A tryptophan on a loop of the target is the most distinctive residue of this site, which also takes in an acidic and partly nonpolar helix, some strands and a loop arginine. The target is a barstar family protein from Kurthia, and the binder is an antibody Fv. All structures and binding effects here are computed rather than measured.

Target sequence: MIDEKYIKIITDNQKFDEVFRENCIESRKDAGNFTKFIDGEKCIKKRELFKQFSKEFNFPSYFSYNWSSFDECFNDLEWLGPKKKITLFIKNFDQLLITDQKSYEIFIDLLLSGVKEWRTHRDENQFLVEPKIIFTVIIQSNRAQLWTKDFVELI

Starting binder: VH: QVQLVESGGGVVQPGRSLRLSCAASGFSFRYSIMHWVRQAPGKGLEWVALITFDGSNKYYADSVKGRFTISRDNSKNTVYLQVNTLRAEDTALYYCARQFPFPLFFPGLALDYWGQGTLVTVSS VL: QSVLTQPPSVSAAPGQMVTISCSGSSSNIGKGYVSWYQHLPGTAPKLLIYDNSRRLSGIPDRFSGSKSGTSVTLGITGLQTGDEADYYCGTWDASLQSSVFGGGTKLTVL

This is the structural model for those sequences.
């Protein structure tokens, strides 16, 4: 319920690029802030999506380019070091996995469950409890401008 | 395997109510936009309603506004249609359908999986 | 009465081609993304085309869709007797803030 408020939609490409650049500047000022970028036009298929995530999140060489390995890597991220805030920008969201609906469904499920886990830091039974991470997903979508009312924050 | 199973139809008198249900399996129901579509005997398809994945936005055809209510329970993977103040023209086979592409946030009318329907007959 | 207009029926012989039109307005087809459905007797409707011209996975390439202004067209080549069905266009209407179907077109394969 509250987790859905951490997905934001921008319909205008110029505004999306501005918010992205501002976020990149903020990230350079604070070592714990990460800005990540995925271009949906270059992720029409599953393999290209894995390549972009691997590059953007620095997935280790054992990443096997499958969903199980993606889920493991996306929920680990220890190689990034200490984390306070992660902002994931997905441009051209309407094109993401557009030729592979099954992969799209798997991706959305893994993305949202992973973001939820990062925001709750539910590791209280094993080690030192880490601070929760502010994890936000910002999506650019032209289709969203057809809505007159939205549960997701439009920027 | 995606499956949608409607239930709750039946024969009722005008002015009465029914609750239709659609049980979903085989996909991440909680992130899907869901629709109801009906077909009266000898007529074409008529879109009835949709609900966004979290239930925060609901849209209705003018023919059912104020009488029908769409809702969902994501813990049960079920979408509902409460059909009140039923009229003879509401007699139809009621389908539940999933929106495609499966984006969380974009209403439209591309419906890739449909149930087999539940029949509502309004008869005196 | 739908805001999307389709011919009530079309017919052609096996192996031939047929087109089915769907006419709307700037508030629906003009701005929107149109889908096409095949509805065989005794079954649920089946999505053929989405986003005006994209075939759903598993749909033969003899089914095609196109859009021009406020109209869309479904094309079916190499007609088979199994193609005999009702065909519907559908889209979002921004003015009504609702989804709409066309009235349907009955295809007869003679």
């Amino acid at each position: 319920m509250i987790d859905e408020k951490y997905i934001k939609i921008i319909t205008d490409n110029q505004k999306f690029d501005e918010v992205f650049r501002e976020n990149c500047i903020e990230s350079r000022k604070d070592a714990g802030n990460f800005t990540k970028f995925i271009d949906g036009e270059k992720c029409i298929k599953k393999r290209e999506l894995f390549k972009q995530f691997s590059k953007e999140f620095n997935f280790p060489s054992y990443f096997s380019y499958n969903w199980s390995s993606f889920d493991e890597c996306f929920n680990d991220l220890e190689w990034l070091g200490p984390k306070k805030k992660i902002t994931l920008f997905i441009k051209n969201f309407d094109q993401l996995l557009i030729t592979d609906q099954k992969s799209y469904e798997i991706f959305i499920d893994l993305l949202l469950s992973g973001v939820k886990e990062w925001r709750t830091h539910r590791d209280e039974n094993q080690f030192l409890v880490e601070p929760k991470i502010i994890f936000t997903v910002i999506i650019q979508s032209n289709r969203a401008q057809l809505w007159t009312k939205d549960f997701v924050e439009l920027i | 395997q995606v499956q949608l199973v409607e239930s709750g139809g039946g024969v009722v008198q005008p002015g009465r109510s029914l609750r239709l249900s659609c049980a979903a399996s085989g996909f991440s129901f909680r992130y899907s936009i869901m629709h109801w579509v009906r077909q009266a005997p000898g007529k074409g398809l008529e879109w009835v309603a949709l609900i966004t994945f979290d239930g925060s936005n609901k849209y209705y055809a003018d023919s059912v506004k104020g009488r029908f209510t769409i809702s969902r329970d994501n813990s049960k993977n079920t979408v509902y249609l409460q059909v009140n103040t039923l009229r003879a023209e509401d007699t139809a086979l009621y389908y539940c359908a999933r929106q495609f592409p499966f984006p969380l946030f974009f209403p439209g009318l591309a419906l890739d999986y449909w149930g087999q329907g539940t029949l509502v007959t309004v008869s005196s | 009465q739908s805001v999307l207009t389709q011919p009530p029926s079309v017919s052609a012989a096996p192996g031939q081609m047929v087109t089915i039109s769907c006419s709307g307005s700037s508030s629906n087809i003009g701005k929107g993304y149109v889908s096409w459905y095949q509805h065989l007797p005794g079954t649920a409707p089946k999505l053929l085309i989405y986003d005006n011209s994209r075939r759903l996975s598993g749909i033969p390439d003899r089914f095609s869709g196109s859009k021009s202004g406020t109209s869309v067209t479904l094309g079916i080549t190499g007609l088979q007797t199994g193609d005999e069905a009702d065909y519907y266009c559908g889209t979002w209407d921004a003015s009504l803030q609702s989804s709409v179907f066309g009235g349907g077109t009955k295809l007869t394969v003679l």

Numbering runs sequentially along each chain. Binder residues are marked heavy or light, and H1 to H3 and L1 to L3 are their binding loops. A script chooses the swaps, and each variant is compared with the working design, the best so far.

## Variant 1

Q: Is predicted binding increased, decreased or unchanged by heavy S28L/F106L/P107N?

A: Greatly decreased, with no reliable model of the complex. In the starting H3, heavy F106 lies against target S141, R143, A144 and W147, and heavy P107 also meets W147. Heavy S28 in H1 only grazes the helix. Losing an aromatic ring and a rigid proline may unsettle H3, but the swaps cannot be judged separately. The starting binder remains the working design.

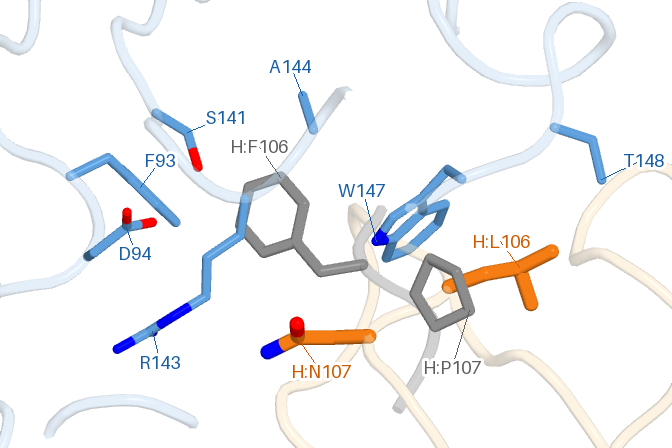
Heavy F106L/P107N near target S141, R143, A144 and W147, with old side chains gray, new ones orange and target residues blue. Dashes in these pictures mark polar contacts in a single prediction; a bond that most other predictions lack is treated as absent in the text.

## Variant 2

Q: What is the predicted binding consequence of heavy F27W/P107Y?

A: Sharply reduced binding, and again no trustworthy structure. Heavy F27 in H1 has little contact with target E105, while heavy P107 rests on target W147. Both variants replacing this proline fare badly, suggesting that its compact ring matters, though neither isolates it. The swaps are discarded.

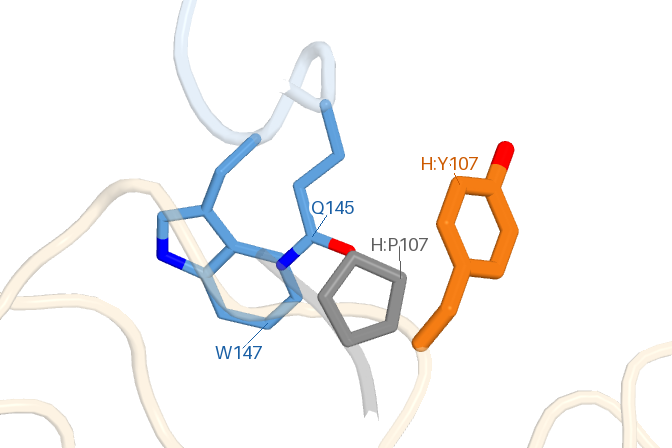
Heavy P107Y beside target Q145 and W147.

## Variant 3

Q: What happens to predicted affinity when heavy Y31I/P103L is introduced?

A: Affinity rises, and this becomes the working design. In H1, heavy Y31 leans on target L112, whereas isoleucine spreads along the helix over E105, I108, D109 and L112. In H3, heavy 103 trades target Y104 for R143. Heavy R30 gains a salt bridge to target D109, and heavy P101 settles against target Q101 and E105. A smaller, branched side chain may let H1 sit closer, although the swaps share the credit.

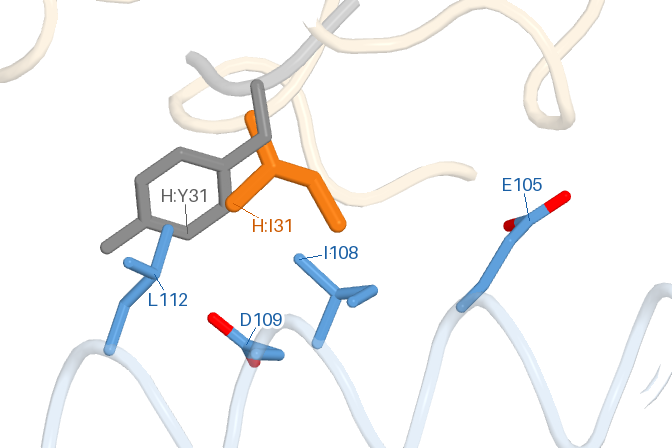
Heavy Y31I with target E105, I108, D109 and L112.

## Variant 4

Q: Does heavy Y59I with light Y33F increase or decrease predicted binding, or leave it unchanged?

A: It is essentially unchanged, and neither swap is kept. Heavy 59 in H2 gives up target W147 and K149, while light W92 picks up W147, perhaps compensating. Light F33 in L1 meets target R143 and L146 just as tyrosine does, so the hydroxyl seems dispensable.

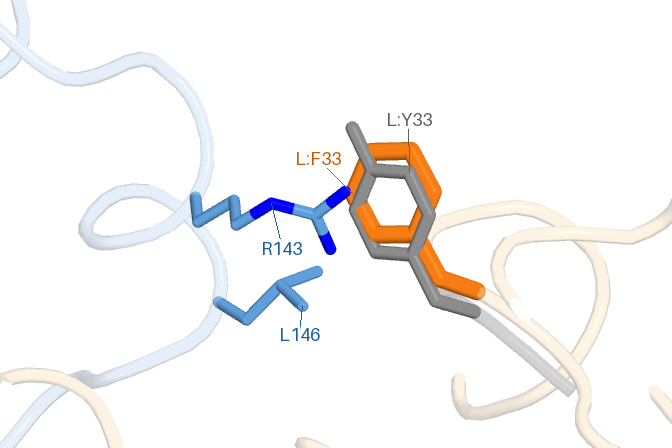
Light Y33F next to target R143 and L146.

## Variant 5

Q: How is binding expected to respond to heavy S28H/Y59W/F105L?

A: Binding is about the same, so the working design stands. Heavy 28 exchanges a hydrogen bond to target D109 for contact with E105. Heavy 59 moves from target W147 and K149 to F151. In H3, heavy L105 keeps target F93 but loses I139, and the heavy P107 backbone gains a hydrogen bond to target W147. The gains and losses may offset each other.

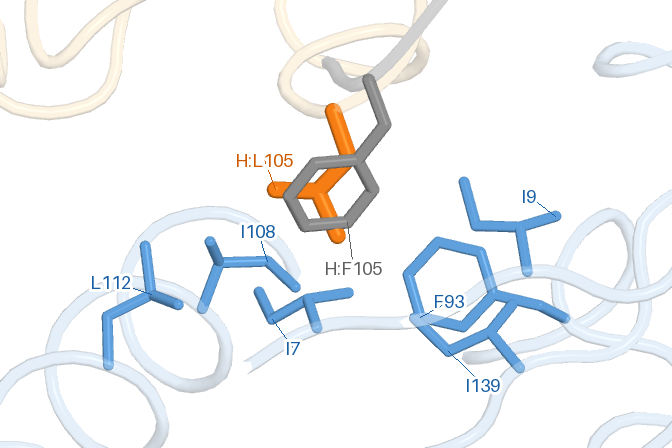
Heavy F105L among target I7, I9, F93, I108, L112 and I139.

## Variant 6

Q: Where does predicted affinity go with heavy I31R/L103W?

A: It falls steeply, and the complex cannot be modelled with confidence. Arginine might seem suited to target E105 and D109, but heavy I31 also covers the nonpolar I108 and L112, where a charge would be costly to bury. Tryptophan at heavy 103 could also crowd target R143. Either may be responsible, and both are dropped.

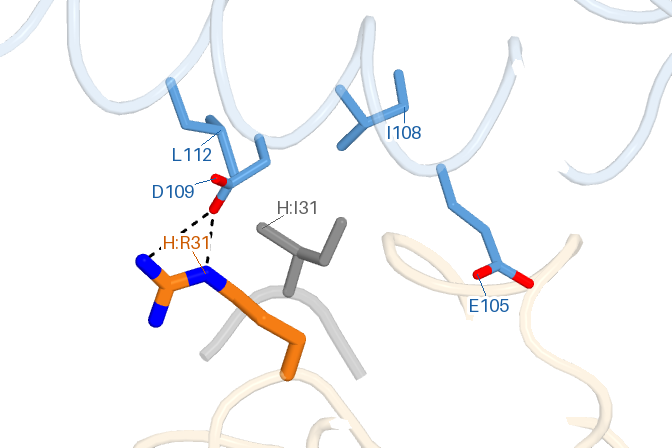
Heavy I31R by target E105, I108, D109 and L112.

## Variant 7

Q: How would the predicted effect of heavy R98S/L103N on binding be classed?

A: As a large decrease, with no dependable placement on the target. Serine cannot supply the salt bridge from heavy R98 in H3 to target E105, and asparagine replaces the leucine lying against target R143. The lost charge pair is a plausible cause, though it is not tested alone. The working design stays.

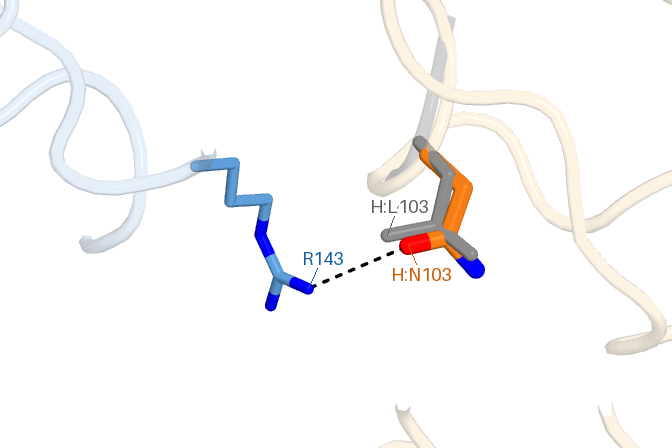
Heavy L103N near target R143.

## Variant 8

Q: What does heavy D54W with light G32W mean for modelled binding?

A: Binding is largely unaltered, and the variant is set aside. Heavy D54 in H2 has no lasting contact, whereas tryptophan reaches target L112. Light 32 in L1 loses its faint touch on target L146. Heavy R30 gains a hydrogen bond to target S113, and heavy L103 leaves target R143. Extra bulk at the rim brings no evident net benefit.

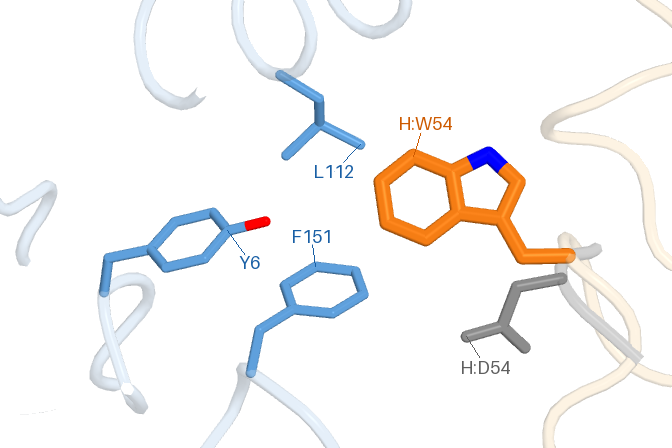
Heavy D54W near target Y6, L112 and F151, with the old binder laid onto the new pose.

## Variant 9

Q: What happens to expected affinity with light Y33W/R54D?

A: Affinity falls, so both swaps are rejected. Light W33 retains target R143 but loses L146. In L2, light R54 lies along target I98, while the shorter aspartate leaves it and only brushes R143. The lost nonpolar contacts may explain the decline, and the new negative charge forms no salt bridge in return.

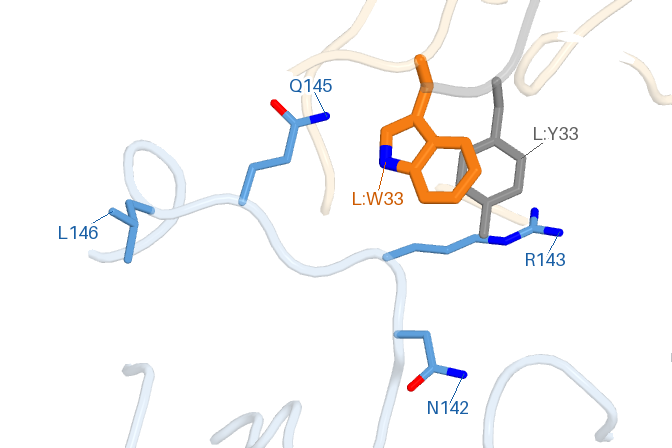
Light Y33W with target N142, R143, Q145 and L146.

## Variant 10

Q: Is modelled binding higher, lower or unchanged with heavy I31L/F102L/L104W?

A: Lower, and the working design is retained. Heavy L31 loses target E105. In H3, heavy F102 spans target L97, I98, Q101 and Y104, while leucine keeps only I98 and a backbone hydrogen bond to Y104. Heavy W104 adds target L112 to Y104 and I108, and heavy F105 gains target I9. These additions apparently fail to repay the thinner coverage elsewhere.

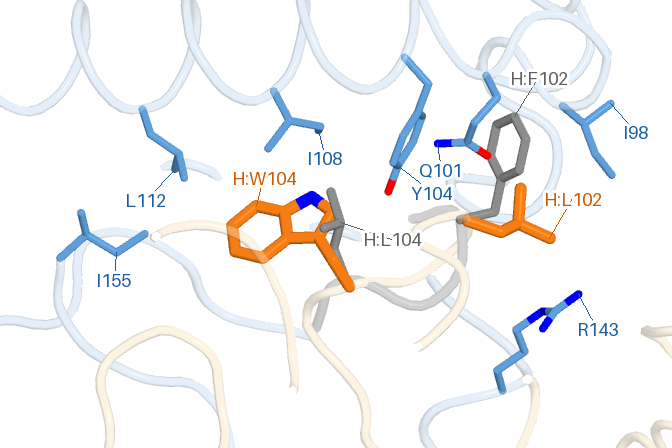
Heavy F102L/L104W around target I98, Q101, Y104, I108 and L112.

## Variant 11

Q: What is the expected consequence for binding of heavy F105V with light D51E?

A: Reduced binding, so neither is carried forward. Heavy 105 leaves target F93 and I139 for I9, while light 51 in L2 keeps its salt bridge to target R143. The binder shifts, and heavy P101, F102 and F106 lose target Q101, L97 and I9, respectively. Valine may be too short where leucine is tolerated, or the longer glutamate may displace the binder.

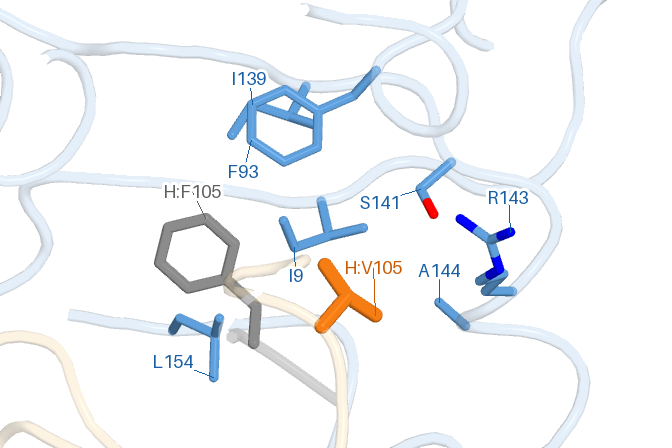
Heavy F105V amid target I9, F93, I139 and S141.

## Variant 12

Q: How does predicted affinity respond when light G32T/Q97E is introduced?

A: It holds roughly steady, and the working design is unchanged. Light T32 makes fuller contact with target L146, but light 97 in L3 loses its hydrogen bond to target T148, and heavy F105 slips off target I139. These may be minor contacts, or changes that cancel.

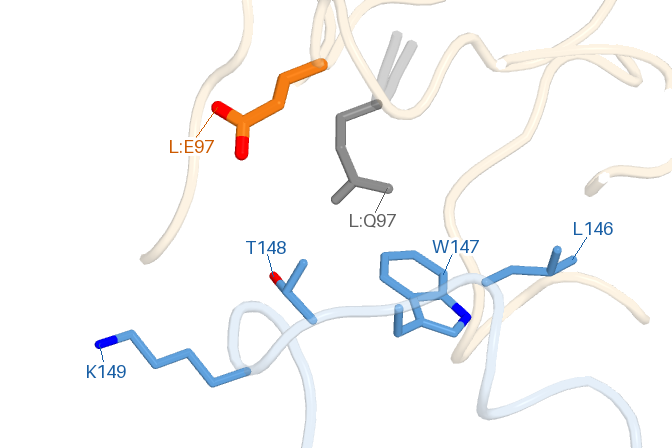
Light Q97E near target L146, W147, T148 and K149.

## Variant 13

Q: Does heavy L104F with light Y33L raise predicted binding, lower it or leave it alone?

A: It lowers it, and the pair is dropped. Heavy 104 keeps target I108 but trades Y104 for L112, and heavy F106 loses target S141. Light L33 still meets target R143 and L146. As with tryptophan, a ring at heavy 104 may seat H3 less well, though the light swap could also contribute.

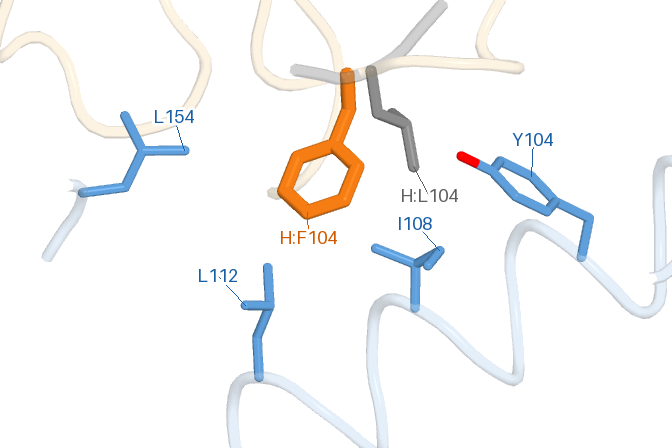
Heavy L104F beside target Y104, I108 and L112.

## Variant 14

Q: What is the modelled binding consequence of heavy K58L/F102R?

A: Greatly enhanced binding, making this the working design. Heavy R102 still lies against target I98 and Y104, and now hydrogen bonds to Q101 and the backbone of L96 and L97. Arginine suits such a spot, with a stem for nonpolar contact and a tip for backbone carbonyls.

The binder shifts, bringing heavy I33 and L50 onto target W147 and heavy F53 onto target F151. Heavy I31, P101 and L103 lose target E105, Q101 and R143, respectively. Heavy 58 in H2 stays clear of the target, so arginine is the likelier cause, although it is not isolated.

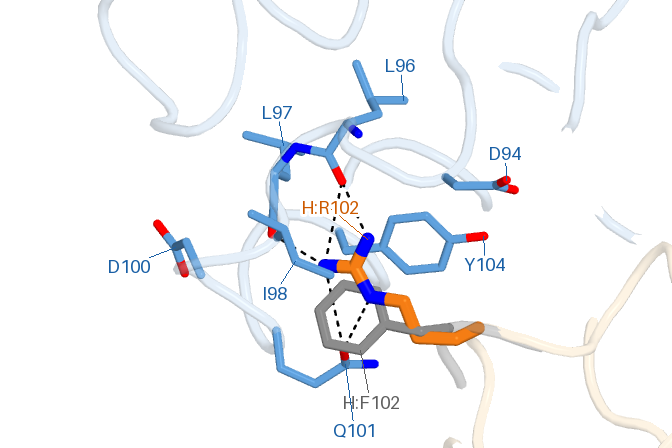
Heavy F102R with target L96, L97, I98, Q101 and Y104.

## Variant 15

Q: What happens to computed affinity with heavy F53H/F100L and light Q97K?

A: Affinity rises, and the working design takes all three swaps. Heavy H53 in H2 keeps target F151 but releases L112. Heavy 100 in H3 lets go of target Q101, and light 97 loses its slight contact with target T148. The swapped residues' own contacts do not explain the gain. It may come from heavy S28, which now nestles against target E105 and hydrogen bonds to it through backbone and side chain.

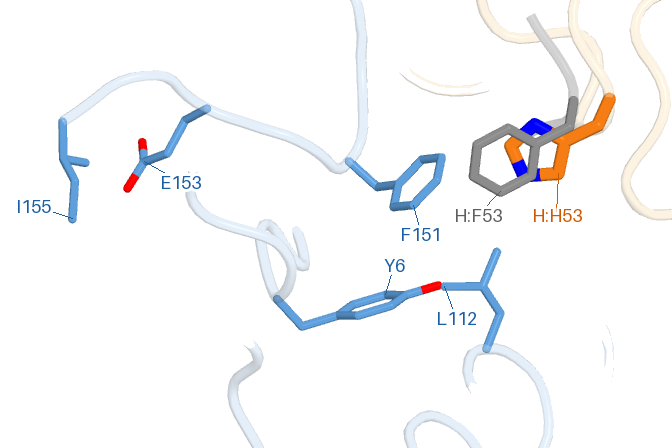
Heavy F53H near target Y6, L112 and F151.

## Variant 16

Q: Is expected binding increased, decreased or unchanged by heavy F106K with light Y33R?

A: Strongly decreased, with no credible bound structure. Heavy F106 fits against target I9, S141, R143 and L146, and light Y33 also lies on R143. Both rings become positive side chains beside a target arginine, so repulsion and lost packing are plausible causes. Neither swap is kept.

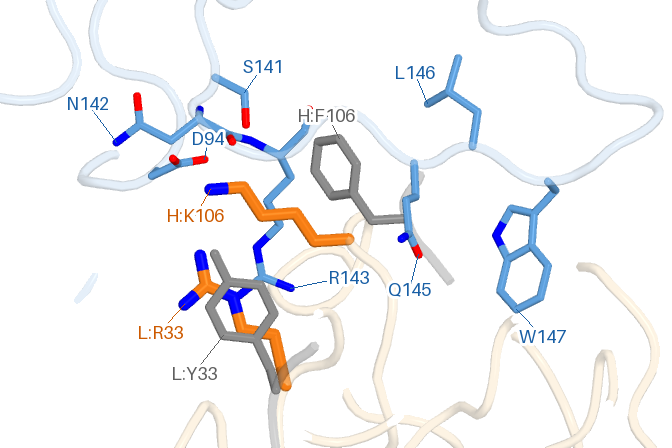
Heavy F106K and light Y33R near target S141, R143, L146 and W147, with the variant laid onto the earlier design's pose.

## Variant 17

Q: What follows for predicted binding from heavy L104Y with light D51E?

A: Much reduced binding, so the working design stands. Heavy L104 makes a backbone hydrogen bond to target W147, whereas tyrosine lies against I108 and L112. Light E51 preserves the bridge to target R143. Heavy T52, Y59 and R102 gain contacts with target F151, D150 and Y104, respectively, but heavy S28 loses its hold on target E105. The ring may push H1 away, though light D51E also appears in an earlier setback.

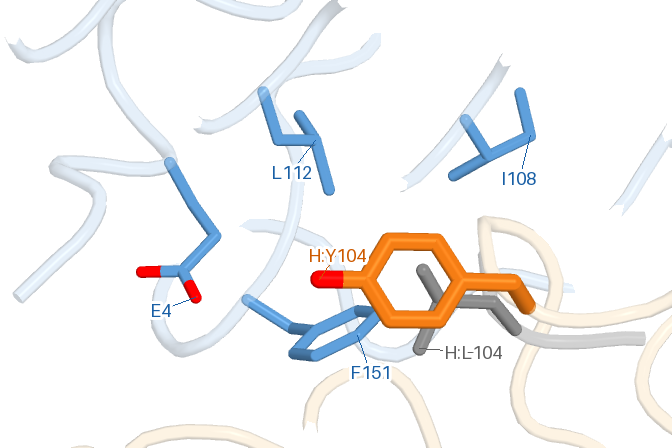
Heavy L104Y with target E4, I108, L112 and F151.

## What the target wants

The best design overall is variant 15, carrying heavy Y31I/F53H/K58L/F100L/F102R/P103L and light Q97K. It is predicted to bind far better than the start, with a confidently modelled interface.

Final binder: VH: QVQLVESGGGVVQPGRSLRLSCAASGFSFRISIMHWVRQAPGKGLEWVALITHDGSNLYYADSVKGRFTISRDNSKNTVYLQVNTLRAEDTALYYCARQLPRLLFFPGLALDYWGQGTLVTVSS VL: QSVLTQPPSVSAAPGQMVTISCSGSSSNIGKGYVSWYQHLPGTAPKLLIYDNSRRLSGIPDRFSGSKSGTSVTLGITGLQTGDEADYYCGTWDASLKSSVFGGGTKLTVL

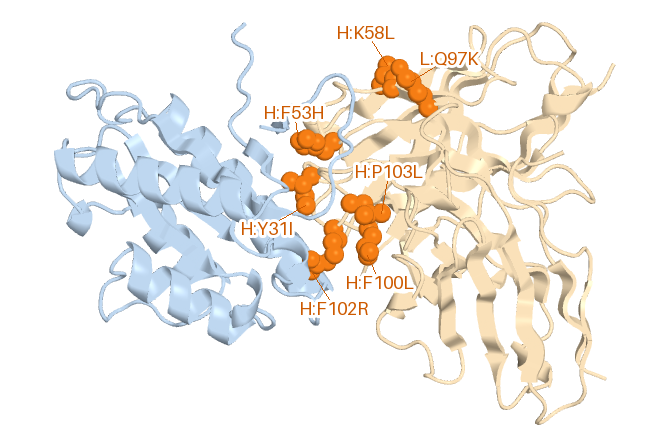
The whole final complex, with the target pale blue, the binder pale orange and side chains that differ from the start as orange spheres.

Along the target's helix, the predictions favor arginines at heavy 30 and 98 to pair with D109 and E105, serine at heavy 28 for hydrogen bonds, and isoleucine at heavy 31 over I108. Arginine at heavy 102 suits target Q101 and the backbone of L96 and L97.

Target W147 is best surrounded by heavy I33, L50, T52, Y59 and P107 and light W92. The nonpolar patch around target F93 and I9 favors phenylalanines at heavy 105 and 106, with leucine tolerated at 105. Target R143 pairs with an aspartate at light 51 and a tyrosine or phenylalanine ring at light 33.

The predictions disfavor aromatic bulk at heavy 104, replacing heavy P107 or R98, shrinking heavy 105 to valine, lengthening light D51, and positive charge at heavy 31, heavy 106 or light 33. Each of these warnings comes from combined swaps, so none is established on its own.